The site on the protein ElaA poses a mixed chemical problem. Its strands and loops expose nonpolar and aromatic side chains among many acidic ones, so a binder has to cover greasy surface without stranding the polar groups beside it. The starting design is a minibinder of 67 residues. Every structure here, and every change in binding, is predicted rather than measured.

Target: MIDWQDLHNSELNVSQLYALLQLRCAVFVVEQNCPYQDIDGDDLVGENRHILGWQNGELVAYARILKSDDDLEPVVIGRVIVSKAWRGEKVGQQLMNKTLESCARYWPGKPIYLGAQAHLQNFYHSFGFTPVTEIYEEDGIPHIGMAREVIQA

Starting design: MIEMVRHGRYWWVLLFEGRGRRRRRPPFILLDDLPPDATREEVLDAALEYFLRKGKYDLYRRFVRNQ

Backbone model:
Amino acid sequence: MIDWQDLHNSELNVSQLYALLQLRCAVFVVEQNCPYQDIDGDDLVGENRHILGWQNGELVAYARILKSDDDLEPVVIGRVIVSKAWRGEKVGQQLMNKTLESCARYWPGKPIYLGAQAHLQNFYHSFGFTPVTEIYEEDGIPHIGMAREVIQA
Amino acid sequence: MIEMVRHGRYWWVLLFEGRGRRRRRPPFILLDDLPPDATREEVLDAALEYFLRKGKYDLYRRFVRNQ
Repeated sequence: MIDWQDLHNSELNVSQLYALLQLRCAVFVVEQNCPYQDIDGDDLVGENRHILGWQNGELVAYARILKSDDDLEPVVIGRVIVSKAWRGEKVGQQLMNKTLESCARYWPGKPIYLGAQAHLQNFYHSFGFTPVTEIYEEDGIPHIGMAREVIQA
Repeated sequence: MIEMVRHGRYWWVLLFEGRGRRRRRPPFILLDDLPPDATREEVLDAALEYFLRKGKYDLYRRFVRNQ
């Protein structure tokens, strides 16, 4: 059973911040062998939020939600991670459900964007995301921009 | 390259700059004041007008350079 937290950036304590940055480094920099500035200045500002999934005191799933104060900018989901040991256990599905619940709670009706690795298109499509860009390379890995909109009456 | 896609009730206007291979997401905005049959020029003009009105001059210049 994974314990989920949905935290405004101001609610993070030092241990939670360290854990999420450690997981992001392990996955995006070390595992993917991609030296880039993962800590980009967006983690502790504005209304940005963090979704943390814990198992036995270990952070095993994570996503970041960004929203600027500009009405014409979408909600952006990024840094979607399931730790290597937990992949294939439907943890990714739980993470996306929790992340989308947070978006709906704090920014109801706002469109959502994410830049997906191209091989994960079907996964994100199952949550209502569809392409809004062509395929592009990011650090040699094909990506595609995907959007999800709430259809309202 | 500027991509313009009608998706739902919005025009999604996204900027893909040359060798911006490290961009985790392109700069972009959503325009909801335009009809589905708006031309590329009309969508671009609306985006540029928004950038000027909001003082987003860096985005304005980048979009002009890439149109």

Each design edits the parent, meaning the best design so far, and is judged against it.

W12F is a predicted regression from the parent. Trp12, on the binder's second strand, lies against the target's Pro74, Pro111, Tyr113 and Ala147, and both touches and hydrogen-bonds to Glu149. With Phe the complex has no reliable placement, so its contacts cannot be read. Plausibly the smaller ring covers too little surface, and it lacks the indole NH that can serve a carboxylate. Trp12 stays.

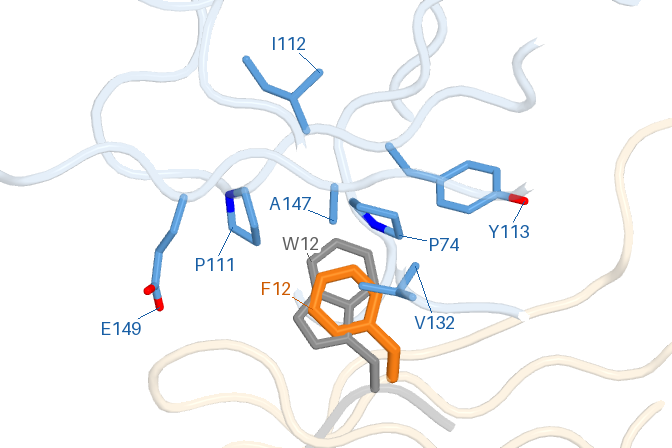
W12F near the target's Pro74, Pro111, Tyr113 and Glu149, with the old side chain gray, the new one orange and target residues blue. These views use one predicted model apiece and draw its polar contacts as dashes; the text goes by what most predictions agree on, which may be fewer bonds.

Under R22Q, interaction with the target is expected to be about the same. The binder's loop residue Arg22 forms a salt bridge with the target's Asp139, whereas neutral Gln rests against Glu138. An exposed ion pair competes with water, which may explain why this one is dispensable. The parent stands.

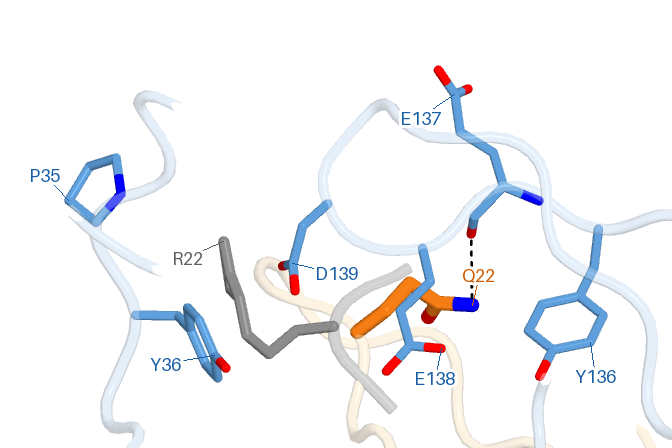
R22Q beside the target's Glu138 and Asp139.

The R24K design is predicted to bind about as strongly as the parent. Arg24, in the same binder loop, sits near the like charge of the target's Arg79. Lys only grazes the target's Asp40, apparently too little to matter, and is not adopted.

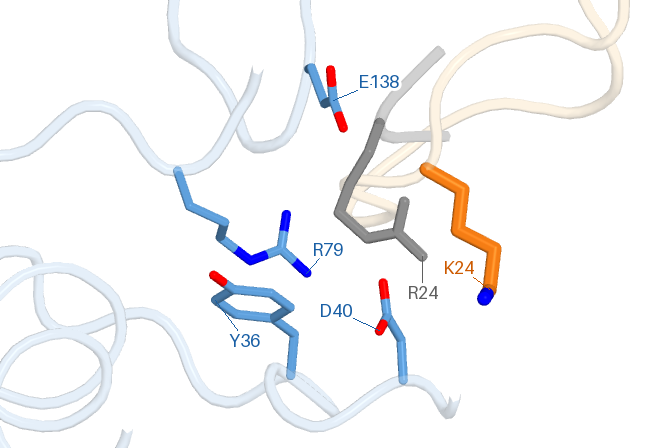
R24K with the target's Asp40 and Arg79.

A quick pass on L31A suggests that it helps predicted binding. On the binder's third strand, Leu31 only brushes the target's Leu72, as does Ala. However, the binder shifts: its Ile29 gains a backbone hydrogen bond with Leu72 and contact with Pro111, and its Pro27 meets Tyr113. Binder residues Phe16, Arg25 and Phe28 lose contact with Thr133, Val76 and Pro74, respectively. Removing bulk may let the strand settle closer to the target's backbone. This design becomes the parent.

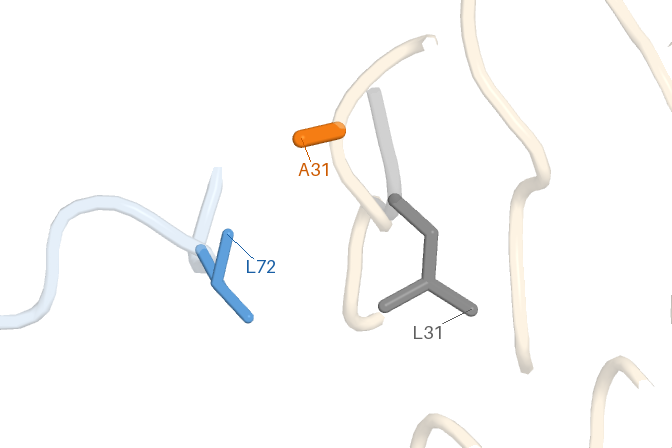
L31A next to the target's Leu72.

The computed effect of H7F on binding is a reduction. His7, on the binder's first strand, hydrogen-bonds to the target's Thr130 and Glu149 while lying against Val132 and Ala147. Phe keeps the nonpolar contacts and touches Glu149, but has no ring nitrogens for hydrogen bonding. The spot seems to need a ring with polar atoms, and His7 is retained.

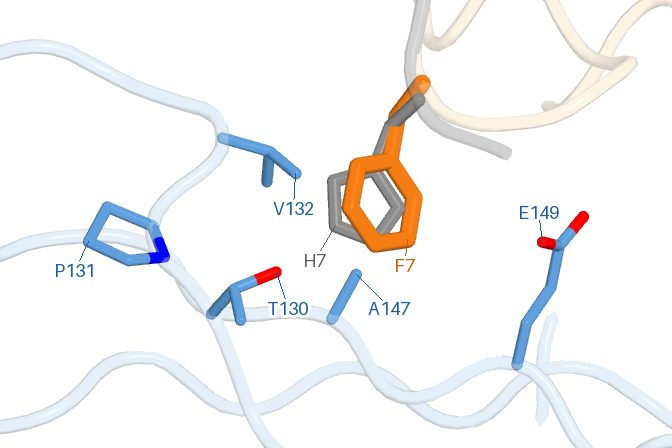
H7F among the target's Thr130, Val132, Ala147 and Glu149.

Modelled in complex with the target, D32L is seemingly a stronger binder. Asp32, on the binder's third strand, has no lasting contact, while Leu reaches the target's Leu72. The binder moves again, and the backbone hydrogen bond to Leu72 passes from its Ile29 to its Ala31. Ile29 leaves Leu72 and Pro111 for Tyr113. The gain could come from nonpolar contact, the new strand alignment or the removal of a negative charge near an acidic loop. Leu32 is carried forward.

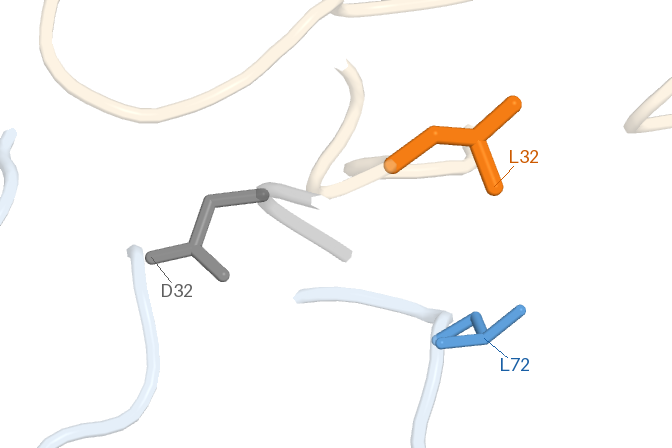
D32L by the target's Leu72, with the old binder laid onto the new pose.

A31K comes out as a predicted step back from the parent. The binder's Ala31 bonds to the target's Leu72 through its backbone. Lys keeps that bond, adds another to the backbone of Asp71, and lies along Leu72, Pro74 and Pro111. Elsewhere, the binder's Trp12 loses Val132, its Leu32 loses Leu72, and its Lys56 loses a salt bridge with Asp70. The long side chain may win its own contacts by unsettling others. The edit is dropped.

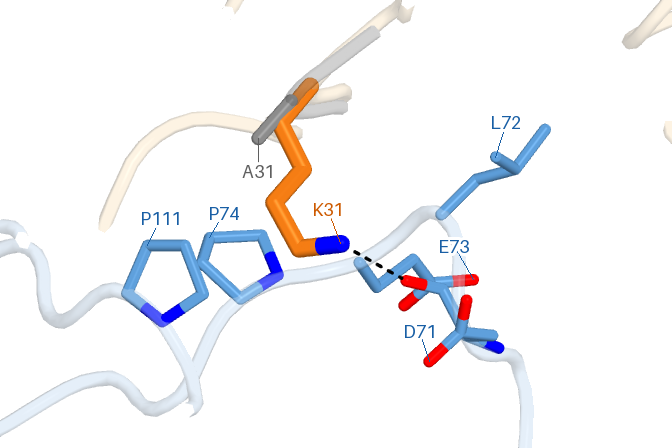
A31K with the target's Asp71, Leu72, Pro74 and Pro111.

With A31N, interaction with the target is predicted to be favored. Asn keeps the backbone bond that Ala makes to the target's Leu72 and adds no contact of its own. The binder's Glu3 gains contact with Thr133, and its Arg23 forms a salt bridge with Asp139. The Trp12 and Leu32 contacts lost with Lys disappear here too, so they alone cannot explain that setback, and the binder's Leu14 leaves Thr133. A compact side chain seems to suit position 31, though the contacts do not show why Asn beats Ala. This is the new parent.

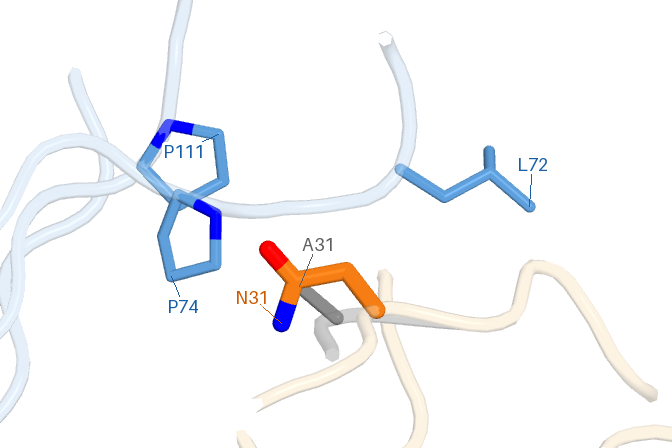
A31N near the target's Leu72, Pro74 and Pro111.

In the model, Y50R probably binds less strongly. Tyr50, on the binder's helix, hydrogen-bonds to the target's Asp70 and rests against both Asp70 and Leu72. Arg still touches Leu72 and forms a salt bridge with Asp70, but the binder's Lys56 loses its own bridge to that residue, and Arg23 parts from Asp139. Arg may merely displace Lys56 while giving up a rigid aromatic surface. Tyr50 remains.

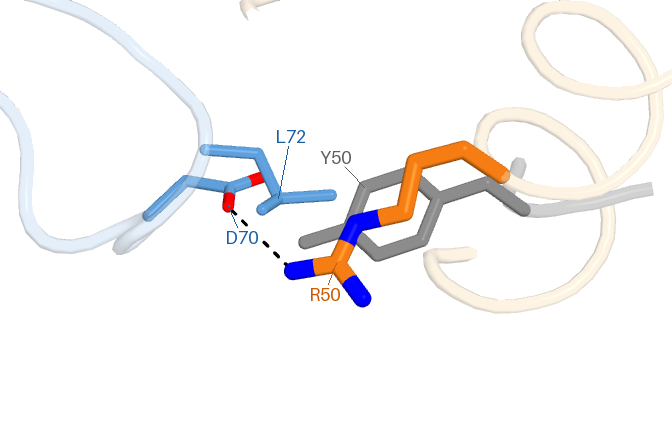
Y50R facing the target's Asp70 and Leu72.

At a first look, R25N seems neutral for predicted binding. The binder's loop residue Arg25 skims the target's Asp40, Asp42 and Glu138, whereas Asn hydrogen-bonds to Arg79. The binder's Arg23 lets go of Asp139, and its Arg24 loses a backbone hydrogen bond to Glu138. The loop appears to trade polar contacts at little net cost, and the parent is kept.

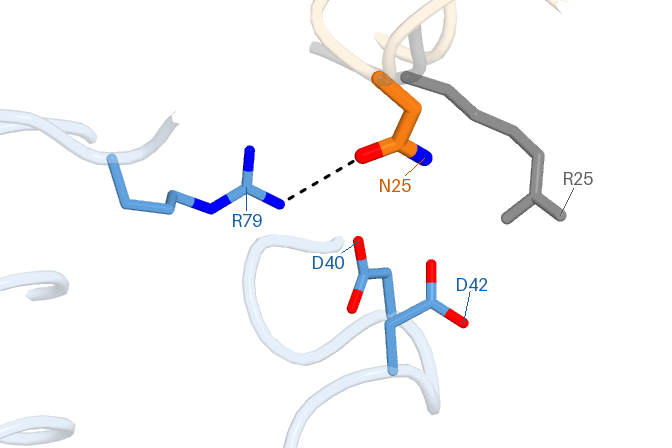
R25N with the target's Asp40, Asp42 and Arg79.

Judged against the parent, the computed effect of R9H is neutral. Binder position 9, in the turn between the first two strands, makes a backbone hydrogen bond to the target's Glu149 with either residue, which likely explains the tolerance. The same Arg23 and Arg24 contacts lapse as with R25N, again without evident cost. His is not taken up.

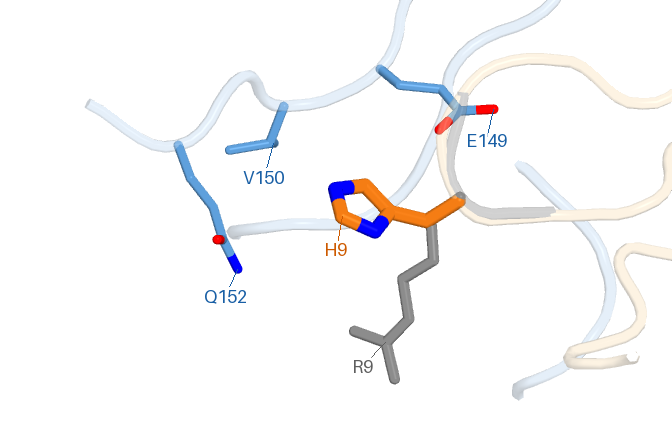
R9H beside the target's Glu149.

Modelled with the target, K56H appears to be a weaker binder. Lys56, in a binder loop after the helix, forms salt bridges with the target's Asp70 and Glu73. His, shorter and mostly uncharged, holds no consistent contact. The binder's Arg22 gains a backbone bond to Gln37, and the Arg23 and Arg24 contacts lapse once more. Since neutral designs also lose those, the missing Lys bridges are the likelier cause. Lys56 stays.

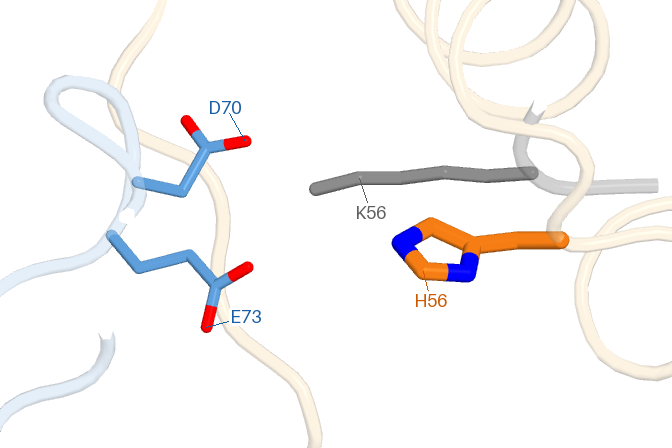
K56H opposite the target's Asp70 and Glu73.

R23K shows essentially no predicted change from the parent. The binder's Arg23 lies against the target's Asp139 in a salt bridge, while Lys only grazes Tyr36, Gln37, Arg79 and Glu138. This is further evidence that the bridge adds little. The parent is unchanged.

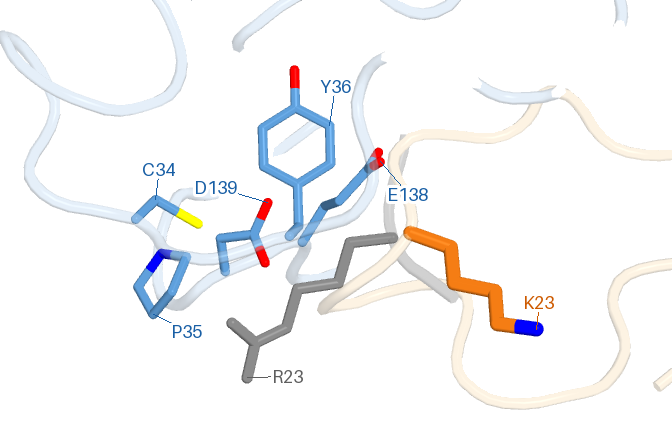
R23K near the target's Tyr36, Glu138 and Asp139.

Under L14N, interaction with the target is predicted to be strongly disfavored. Leu14, on the binder's second strand, sits against the target's Tyr113. Asn instead hydrogen-bonds to the backbone of Val132 and touches Thr133, and the binder shifts. Its Trp12 gains Val132, but its Glu3 leaves Thr133 and nears the like charge of Glu134, Arg23 loses close contact with Asp139, and Arg24 loses a hydrogen bond to the target's Gln32. A polar amide probably fits badly in this nonpolar patch, even with a bonding partner. Leu14 is retained.

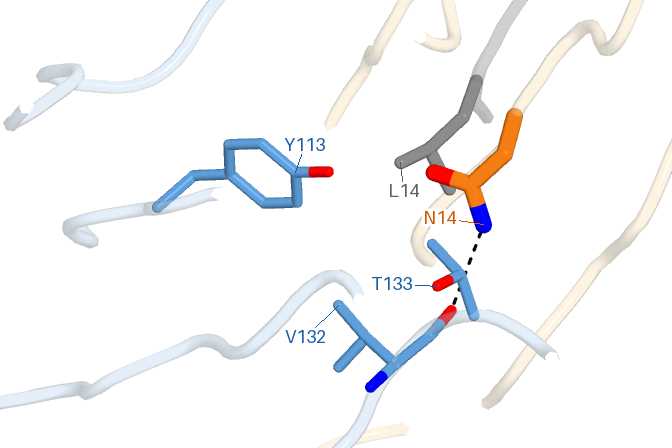
L14N with the target's Tyr113, Val132 and Thr133.

The R23S design is expected to bind about as well as the parent. Ser gives up the salt bridge from the binder's Arg23 to the target's Asp139 and just brushes Glu138, while the binder's Arg25 settles against Asp40. With Lys and Ser both tolerated, neither length nor charge seems essential here. The edit is not kept.

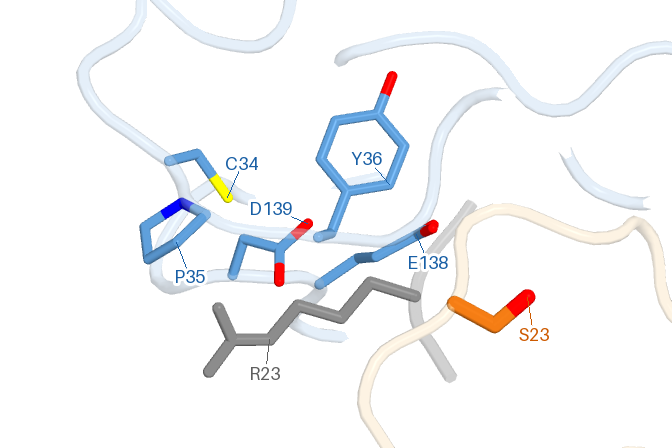
R23S by the target's Glu138 and Asp139.

A quick pass on P27S leaves predicted binding about level. Pro27, in the binder loop before the third strand, contacts the target's Tyr113, and Ser finds no stable partner. The binder's Glu3, Leu14 and Phe16 lose contact with Thr133, Tyr113 and Tyr136, respectively, while its Arg25 gains Tyr136 and a salt bridge with Glu138, perhaps compensating. The L14N penalty therefore probably reflects more than a lost Tyr113 contact. Pro27 stays.

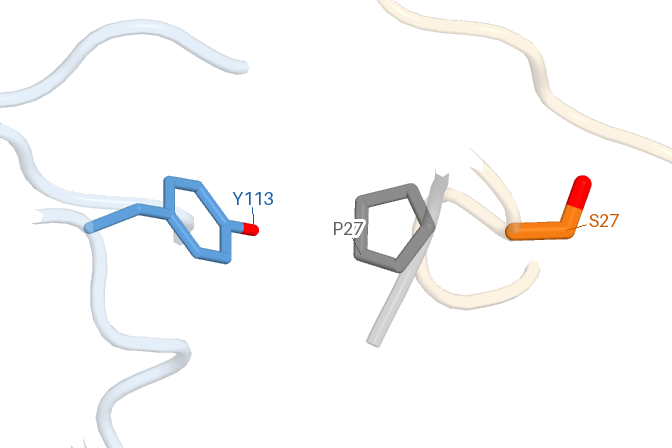
P27S next to the target's Tyr113.

The best design overall is the parent produced by A31N, which carries Asn31 and Leu32 in place of the starting Leu31 and Asp32. It is predicted to bind far better than the start, with a confidently modelled interface.

Final design: MIEMVRHGRYWWVLLFEGRGRRRRRPPFILNLDLPPDATREEVLDAALEYFLRKGKYDLYRRFVRNQ

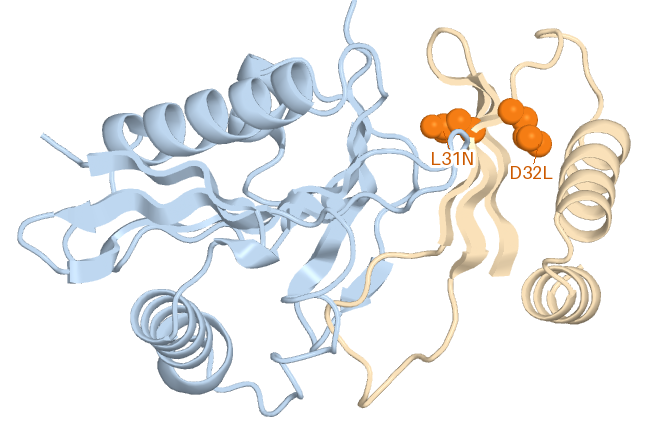
The whole final complex, with the target pale blue, the binder pale orange and the side chains that differ from the start as orange spheres.

The predictions favor a binder that covers the target's nonpolar patch around Pro74, Pro111, Tyr113 and Ala147, with a large aromatic Trp at binder position 12 and a nonpolar Leu at 14. At the rim, they favor a hydrogen-bonding His at 7, facing the target's Thr130. The binder's third strand does best paired with the backbone of the target's Leu72, with compact Asn at 31 and Leu rather than Asp at 32, although that Leu's own contact does not persist. The target's acidic Asp70 and Glu73 are best met by a long, positive Lys at binder position 56, with the ring and hydroxyl of Tyr50 also serving Asp70.

The changes to avoid are a smaller ring at binder position 12, a purely nonpolar ring at 7, a long side chain at 31, Arg at 50, His at 56 and, above all, a polar amide at 14. Binder loop positions 9, 22 to 25 and 27 tolerate the single edits tried, and their changing contacts appear to count for little in predicted binding.